User: The target is bacterial ribonuclease H: MKTICLFSDGSCLGNPGPGGWAYILEYGNFKKSASGSQKLTTNNQMEIKAVIEGLKALKEPCIVNLYTDSSYVANAINLWLENWIKKGFKNVKNVELWKELCTLLSVHKVSANWVKAHNGHPQNEECDTLARNEAMKVKE

The starting minibinder is: EILSVIFRLGGRGVTFSVPADDDARMRERLVRQVQRKFGLDPDDEDMRAAAEQMADEILAALKEAVAEAGRIKQ

Here is the predicted structure of the unmutated complex.
């Protein structure tokens, strides 16, 4: 299996409000980025969506090192989702997004690495810029 | 009196401890412990819900442990 770095970020102008997501995939010297917008969403939904879209872009099962500044997403992937699945997502927010992510996590081996925002992580800073720009596109 | 339970998380046992109190007070203390442990913002609705969900499970495990101890003494 290939080992891939995935960098992700979400942004929202208001919570709820116009939002954007972005990811960067890196493998050796190969780099791919993408972004998108959603007119009415939340910051946490865009953080989850960014990871979903990054994983969906993979064409085969991979080992994935995810870098996110969302403690919500990082903890869910590394620790919480096992329990949430066992309890049928009872009393859990954003269930439909988490279920979609779980399908992708069954294909890929994902480890989340939390990174502090604005702390010298250039790929995450690029994702932040892309996601913010996407949110601005749908503001009106 | 301090009540303790080993809670299974990510394949590992984590010990949570609270002073014995009514359920609401113990739950509140567990929510704050979870928020601190995982860096969860209490003002973020989704993060708060995640912390509350986890605290409810820990509290249930704690109460079951207390009940089991009572059955053993009888």
């Amino acid at each position: 299996m290939k080992t891939i770095c995935l960098f992700s970020d979400g942004s929202c102008l208001g919570n709820p409000g116009p939002g954007g997501w972005a990811y960067i995939l890196e493998y050796g010297n190969f780099k791919k980025s993408a972004s998108g917008s959603q007119k009415l969403t939340t910051n946490n939904q865009m953080e989850i969506k960014a990871v979903i879209e990054g994983l969906k872009a993979l064409k085969e099962p991979c080992i994935v090192n995810l870098y996110t500044d969302s403690s919500y997403v990082a903890n869910a992937i590394n620790l919480w989702l096992e329990n949430w699945i066992k309890k049928g997502f009872k009393n859990v927010k954003n269930v439909e997004l988490w279920k979609e992510l779980c399908t992708l996590l069954s294909v890929h081996k994902v480890s989340a690495n939390w990174v502090k925002a604005h702390n010298g992580h250039p790929q995450n800073e690029e994702c932040d810029t892309l996601a913010r720009n996407e949110a601005m596109k749908v503001k009106e | 009196e301090i009540l303790s339970v080993i809670f299974r998380l990510g394949g590992r046992g984590v010990t949570f401890s609270v002073p014995a109190d009514d359920d609401a007070r113990m739950r509140e203390r567990l929510v704050r412990q979870v928020q601190r442990k995982f860096g969860l913002d209490p003002d973020d609705e989704d993060m708060r819900a995640a912390a509350e969900q986890m605290a409810d499970e820990i509290l249930a495990a704690l109460k079951e442990a207390v009940a089991e101890a009572g059955r053993i003494k009888q």

Reply: All structures and outcomes here are computed predictions, and none has been checked by experiment.

User: The first trial makes F38L, E45V and D46N. Binder F38 rests against target N75, L79 and W80, E45 forms a salt bridge with target K93, and D46 hydrogen-bonds to target N44 and N94. True or false: these mutations are predicted to favor binding.

Reply: False; they are predicted to disfavor it greatly. The variant has no reliable placement on the target. Shrinking an aromatic side chain and removing two negative charges could each contribute.

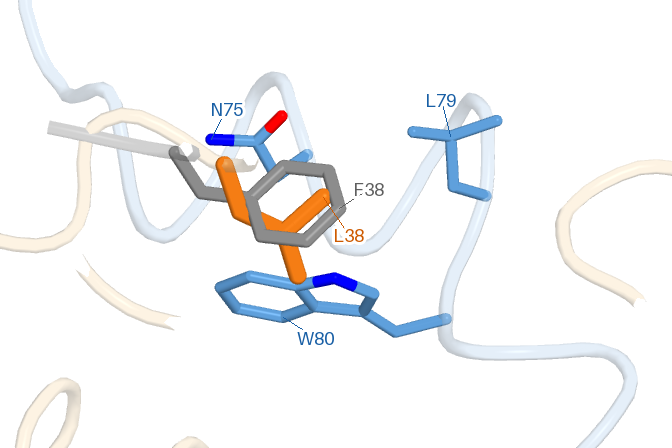
F38L overlaid on the earlier pose, with the old side chain gray, the new one orange, and target N75, L79 and W80 blue. Each close-up shows one of several predicted models, with close polar atoms joined by dashes; some don't hold up in repeat predictions, and the text doesn't count them.

User: Next are G13P, G39H and M47Q. Binder G13 has no steady contact, G39 hydrogen-bonds through its backbone to target S71, and M47 lies against target Y72. Is this variant predicted to bind worse?

Reply: No, about equally, so the starting design stays. H39 keeps the backbone bond and reaches target W114, Q47 still meets target Y72, and P13 adds no contact. Elsewhere, gains at target S71 and K90 may offset lost packing at target W80 and K87.

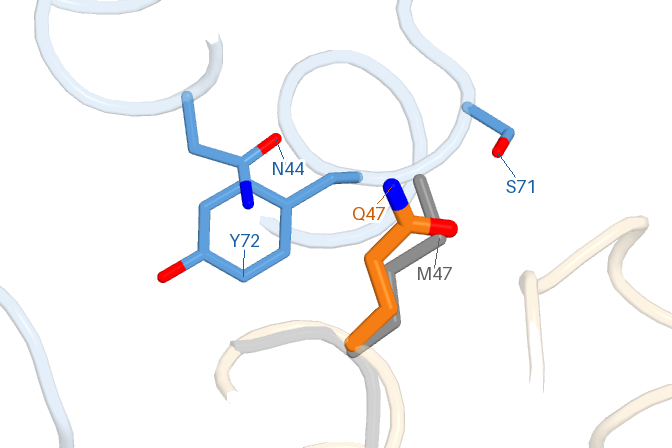
M47Q beside target N44, S71 and Y72.

User: In the binder's second helix, D46 bonds to target N44 and N94, and E57 leans on target K87. Might a D46A, E57Y variant be expected to bind more poorly?

Reply: Yes, far poorer binding is expected, with no dependable bound structure. Alanine cannot supply aspartate's side-chain hydrogen bonds, a plausible cause, though the bulky tyrosine may also interfere.

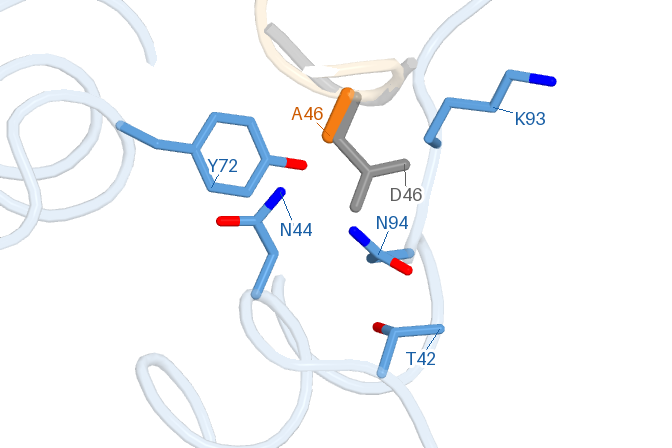
D46A overlaid on the earlier pose near target N44, Y72, K93 and N94.

User: D46K changes that same aspartate, and M54H replaces a binder methionine touching target W80. What is your verdict: a help, a hindrance, or neither?

Reply: A large predicted hindrance, leaving the binder's position uncertain. Lysine would bring positive charge near target K93, and histidine may suit the tryptophan less well, but their effects cannot be separated.

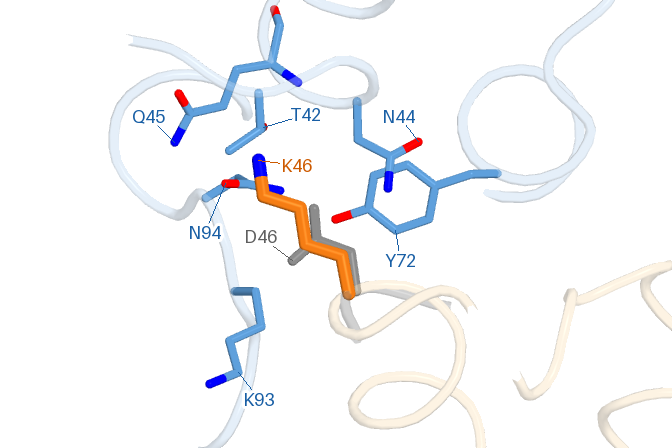
D46K overlaid on the earlier pose near target N44, Y72, K93 and N94.

User: Now G39H returns with R8I. Binder R8, in the first strand, only grazes target N83, while G39 has its backbone bond to target S71. Is this variant a weaker or stronger partner?

Reply: Stronger, by prediction, and it becomes the best design so far. H39 again adds packing against target W114, while I8 has no steady contact. Binder Q53 gains a bond to the backbone of target K90, and some packing at target W80 and K87 disappears. The earlier G39H trial shows similar shifts without improving, so contacts alone do not explain the gain.

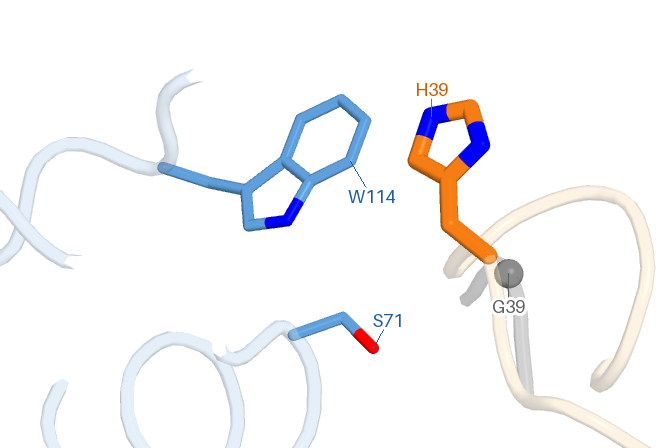
G39H beside target S71 and W114.

User: Binder L9 brushes target L79, and the loop residue L40 sits against target S71 and W80. If L9V and L40E were made, would binding suffer?

Reply: Yes, predicted binding would suffer severely, and no convincing complex emerges. A likely cost is putting charged glutamate where leucine covers a tryptophan, although L9V may also disturb the binder's own packing.

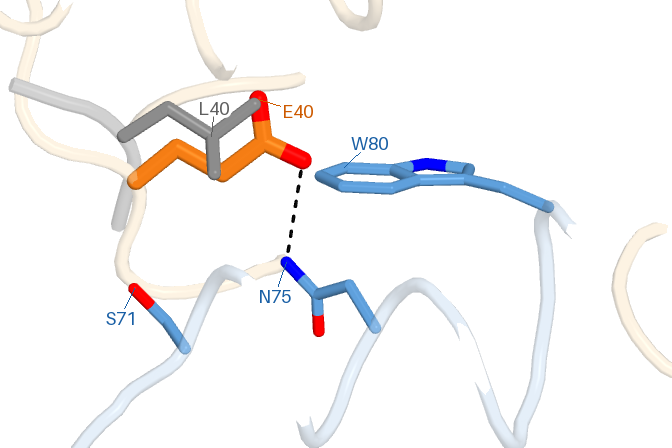
L40E near target S71, N75 and W80.

User: Binder H39 bonds to target S71 and touches target W114. True or false: relative to the best design so far, H39V would favor binding.

Reply: False; predicted binding is essentially unaffected, and histidine stays. Valine retains both the backbone bond and the packing, suggesting that neither needs the histidine ring.

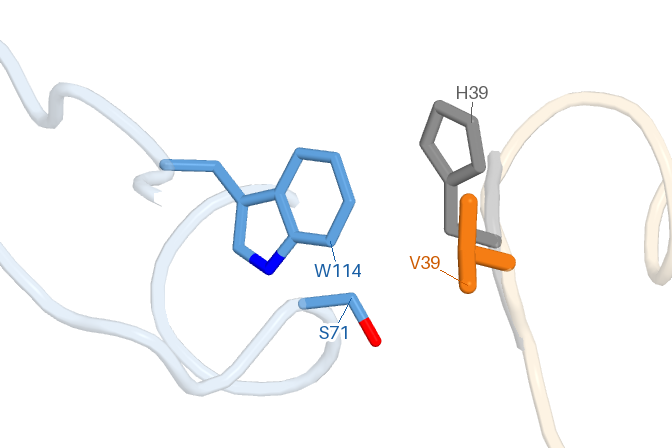
H39V beside target S71 and W114.

User: Binder D44, in a loop, hydrogen-bonds to target N44. E57 now bonds to target N83 and forms a salt bridge with target K87. Is a D44H, E57Q variant going to bind worse?

Reply: Yes, far worse in the prediction, with no trustworthy placement. Glutamine cannot keep the salt bridge, and histidine may not reproduce aspartate's bond, so either could be responsible.

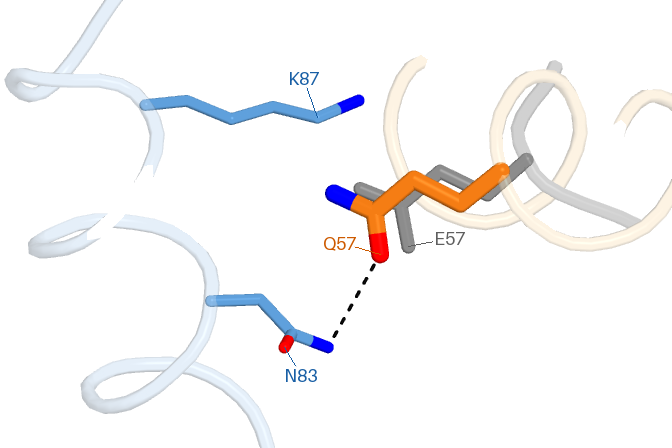
E57Q near target N83 and K87.

User: E57D alone shortens that binder glutamate facing target N83 and K87. Might it be expected to bind more poorly?

Reply: No; it is expected to bind better, and E57D is carried forward. D57 keeps the salt bridge to target K87 but loses the bond to target N83, while binder Q53 gains packing against target N91. The shorter acid may hold the charge pair with less flexibility to give up.

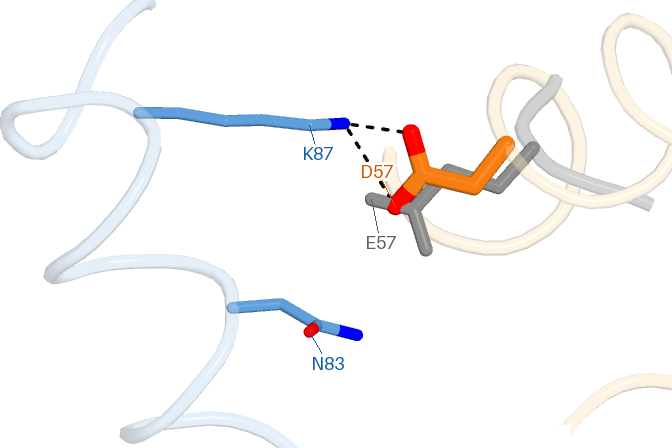
E57D beside target N83 and K87.

User: V5I alters a residue in the binder's first strand that has no steady target contact. Is it a help, a hindrance, or neither?

Reply: Neither, according to the prediction, so valine stays. Isoleucine also makes no lasting contact, and its extra carbon is probably accommodated away from the interface.

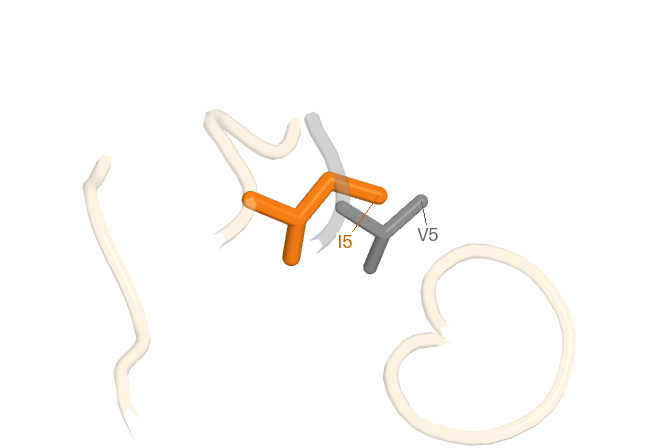
V5I, with no target residue close enough to draw.

User: D44G removes the binder side chain that hydrogen-bonds to target N44. Is this variant a weaker or stronger partner?

Reply: Much weaker, the prediction suggests, with no well-defined binding mode. This single mutation shows that binder D44 matters in itself. Losing its hydrogen bond, loosening the loop with glycine, or both could explain the drop.

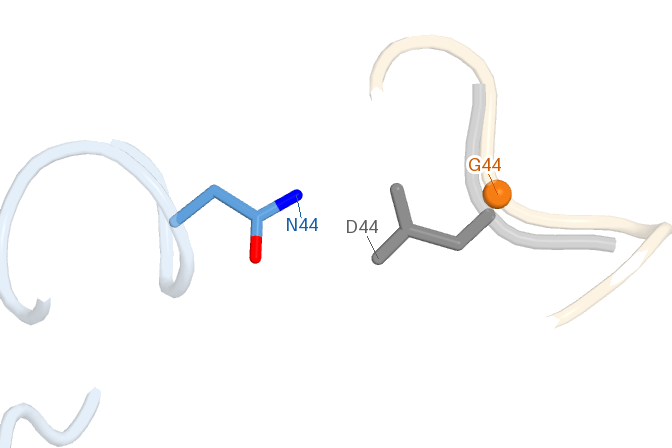
D44G near target N44.

User: Binder F38 currently touches target N75 and L79, L40 meets target S71 and W80, and E45 just skims target K93. If F38L, L40H and E45Y were made, would binding suffer?

Reply: Yes, modelled binding would suffer greatly, and the binder finds no reliable position. Altering two neighboring hydrophobic contacts probably disrupts this patch, though E45Y cannot be excluded.

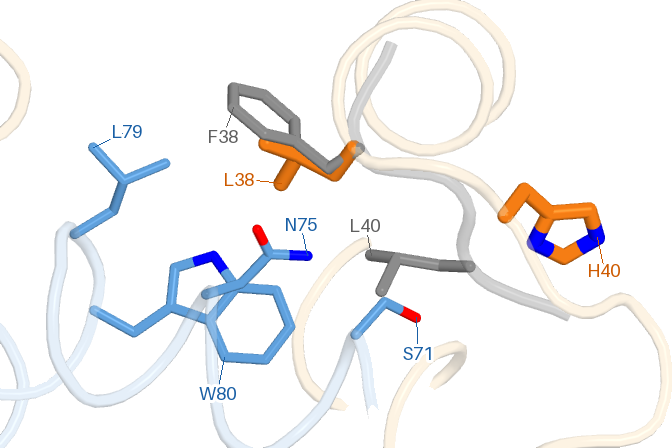
F38L and L40H near target S71, N75, L79 and W80.

User: Next are G13P, V14F and Q53S. Binder G13 and V14, in the second strand, lack steady contacts, while Q53 bonds to the target backbone at K90 and N91. True or false: these would favor binding.

Reply: True, as modelled, and all three join the best design so far. F14 reaches target L79, S53 hydrogen-bonds to target K87, and P13 stays out of contact. Binder G10 also gains a backbone-to-backbone bond with target L79, and F38 regains target W80. Fuller coverage around target L79 may be the benefit, but no single mutation can take the credit.

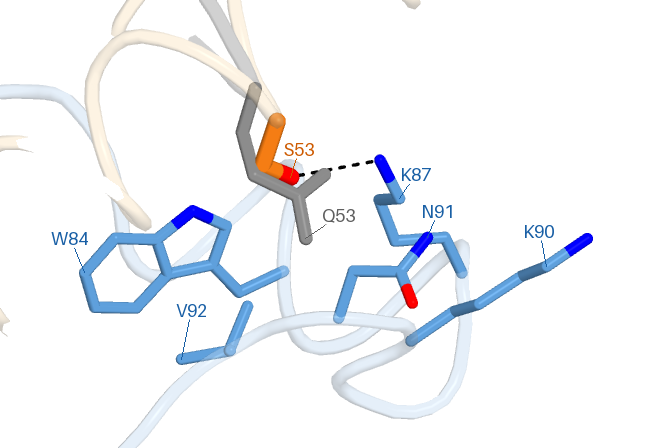
Q53S among target W84, K87, K90 and N91.

User: Binder L9 lightly touches target L79 and N83, F38 meets target N75, L79 and W80, and D46 bonds to target N44 and N94. Is an L9I, F38Y, D46G variant going to bind worse?

Reply: Yes, it is computed to bind far worse. I9 packs against target L79 and Y38 keeps phenylalanine's contacts, but G46 loses both hydrogen bonds and most of its packing. That points toward D46G, although the backbone bond from binder G10 also disappears.

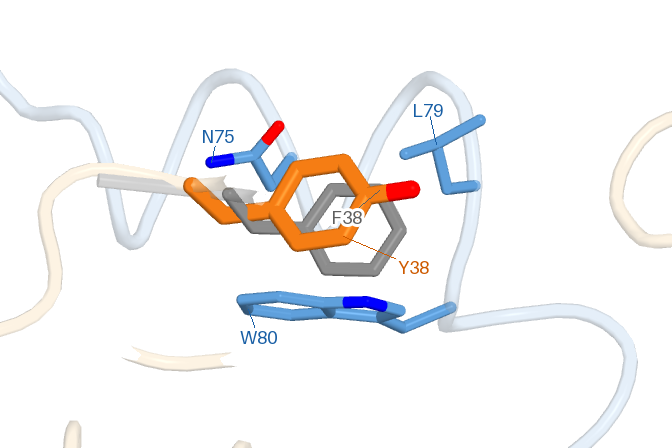
F38Y beside target N75, L79 and W80.

User: D46M and M47P replace that aspartate and its binder neighbor, both of which lie against target Y72. Might poorer binding be expected?

Reply: Yes, much poorer binding is expected, without a credible bound arrangement. Methionine lacks the carboxylate that engages the target's asparagines, and proline may distort the binder's second helix.

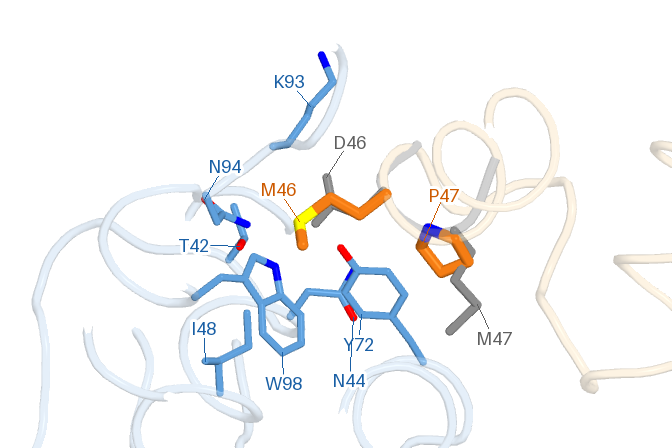
D46M and M47P near target N44, Y72, K93 and N94.

User: Binder A49, also in that helix, rests on target K93. What is your verdict on A49Y: help, hindrance, or neither?

Reply: Neither, really, in the prediction, so alanine stays. Tyrosine spreads across target N91, V92 and K93, but binder D46 loses packing with target K93, and A50 with target W84. The larger side chain seems to trade one set of contacts for another.

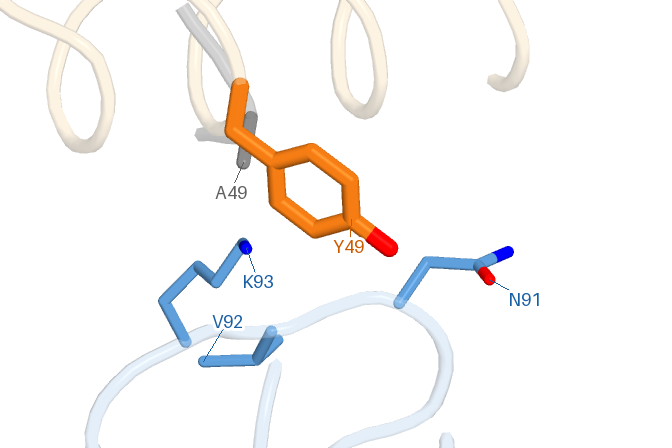
A49Y beside target N91, V92 and K93.

User: Now come D46N and A50R. Binder D46 bonds to target N44 and N94, and A50 nestles against target W80 and W84. Is the variant a weaker or stronger partner?

Reply: Far weaker, it appears from the prediction, which gives no settled complex. Arginine may crowd the tryptophans, while asparagine keeps aspartate's size but changes its charge and hydrogen-bonding pattern.

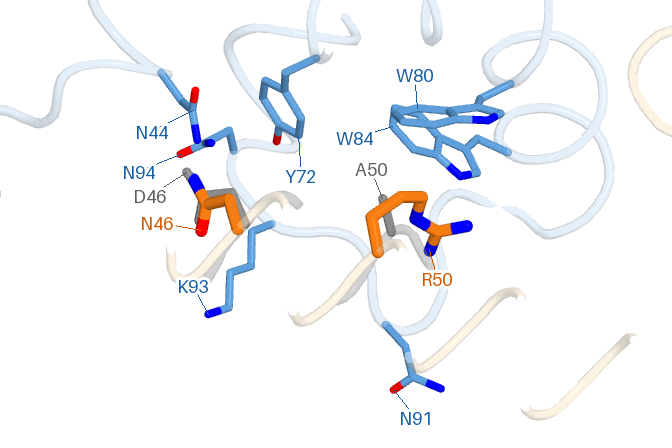
D46N and A50R near target N44, W80, W84 and N94.

User: Binder F38 contacts target N75, L79 and W80, and A50 contacts target W80 and W84. If F38L and A50Q were made, would binding suffer?

Reply: Yes, predicted binding would suffer. L38 keeps the same partners, Q50 adds a hydrogen bond to target W84, and binder D46 gains a salt bridge to target K93. However, binder G10 loses its backbone bond, and some packing at target N44 and K93 goes. The altered side-chain sizes may shift how the binder sits.

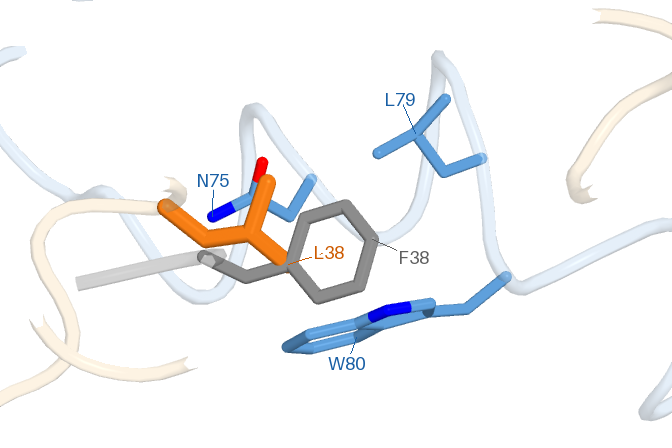
F38L beside target N75, L79 and W80.

User: Binder L9 grazes target L79 and N83, and M54 lies against target W80. True or false: L9M with M54Q would favor binding.

Reply: True, by prediction, and both are kept. Q54 preserves the packing against target W80 and adds a hydrogen bond to target W84, while binder D57 gains one to target N83. M9 only brushes target L79 and W80. Glutamine plausibly suits this spot because its amide can accept a bond from tryptophan's ring NH, though L9M may contribute too.

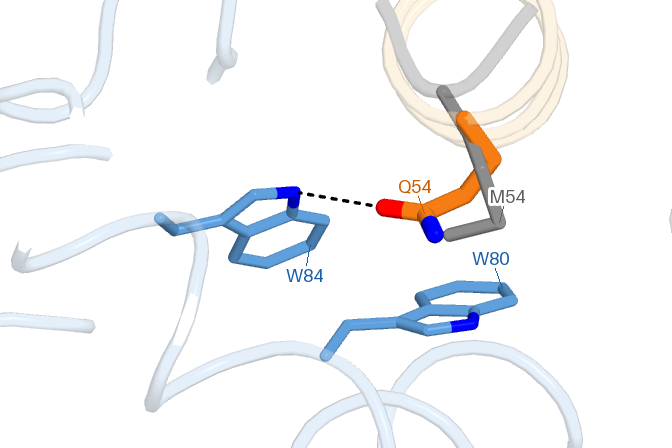
M54Q beside target W80 and W84.

User: Which design is best overall, and what does this target want from a binder?

Reply: The best design is: EILSVIFIMGGRPFTFSVPADDDARMRERLVRQVQRKFHLDPDDEDMRAAAESQADDILAALKEAVAEAGRIKQ

It carries R8I, L9M, G13P, V14F, G39H, Q53S, M54Q and E57D, and is predicted to bind far better than the start.

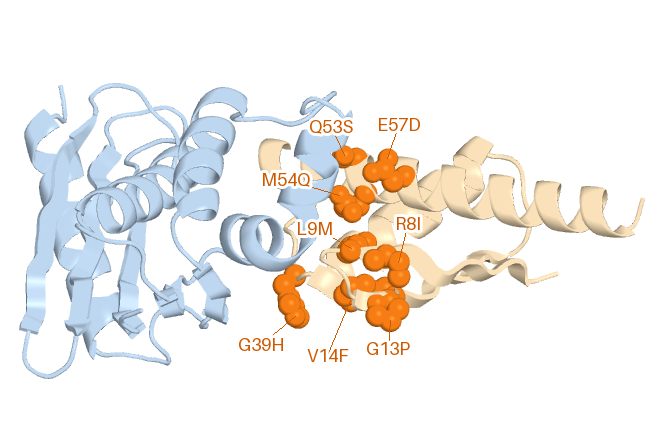
The final complex, with the target pale blue, the binder pale orange, and side chains that differ from the start as orange spheres.

The predictions favor aspartates at binder positions 44 and 46, both bonding to target N44 and the latter also to target N94. Only D44 is tested alone, but every variant replacing D46 fares far worse.

They also favor hydrophobic cover over target L79 and W80, supplied by binder F14, F38 and L40 beside the backbone bond from binder G10. Along the second helix, a small A50 and a hydrogen-bonding Q54 fit target W80 and W84, while S53 and the short acid D57 engage target K87. Binder position 39 reaches target W114 with either histidine or valine, and extra bulk at position 49 brings no clear benefit.

The predictions argue against removing the aspartate at 44 or 46. Less certainly, since these mutations come in combinations, they also disfavor leucine at binder position 38, polar or charged residues at 40, proline at 47 and long side chains at 50.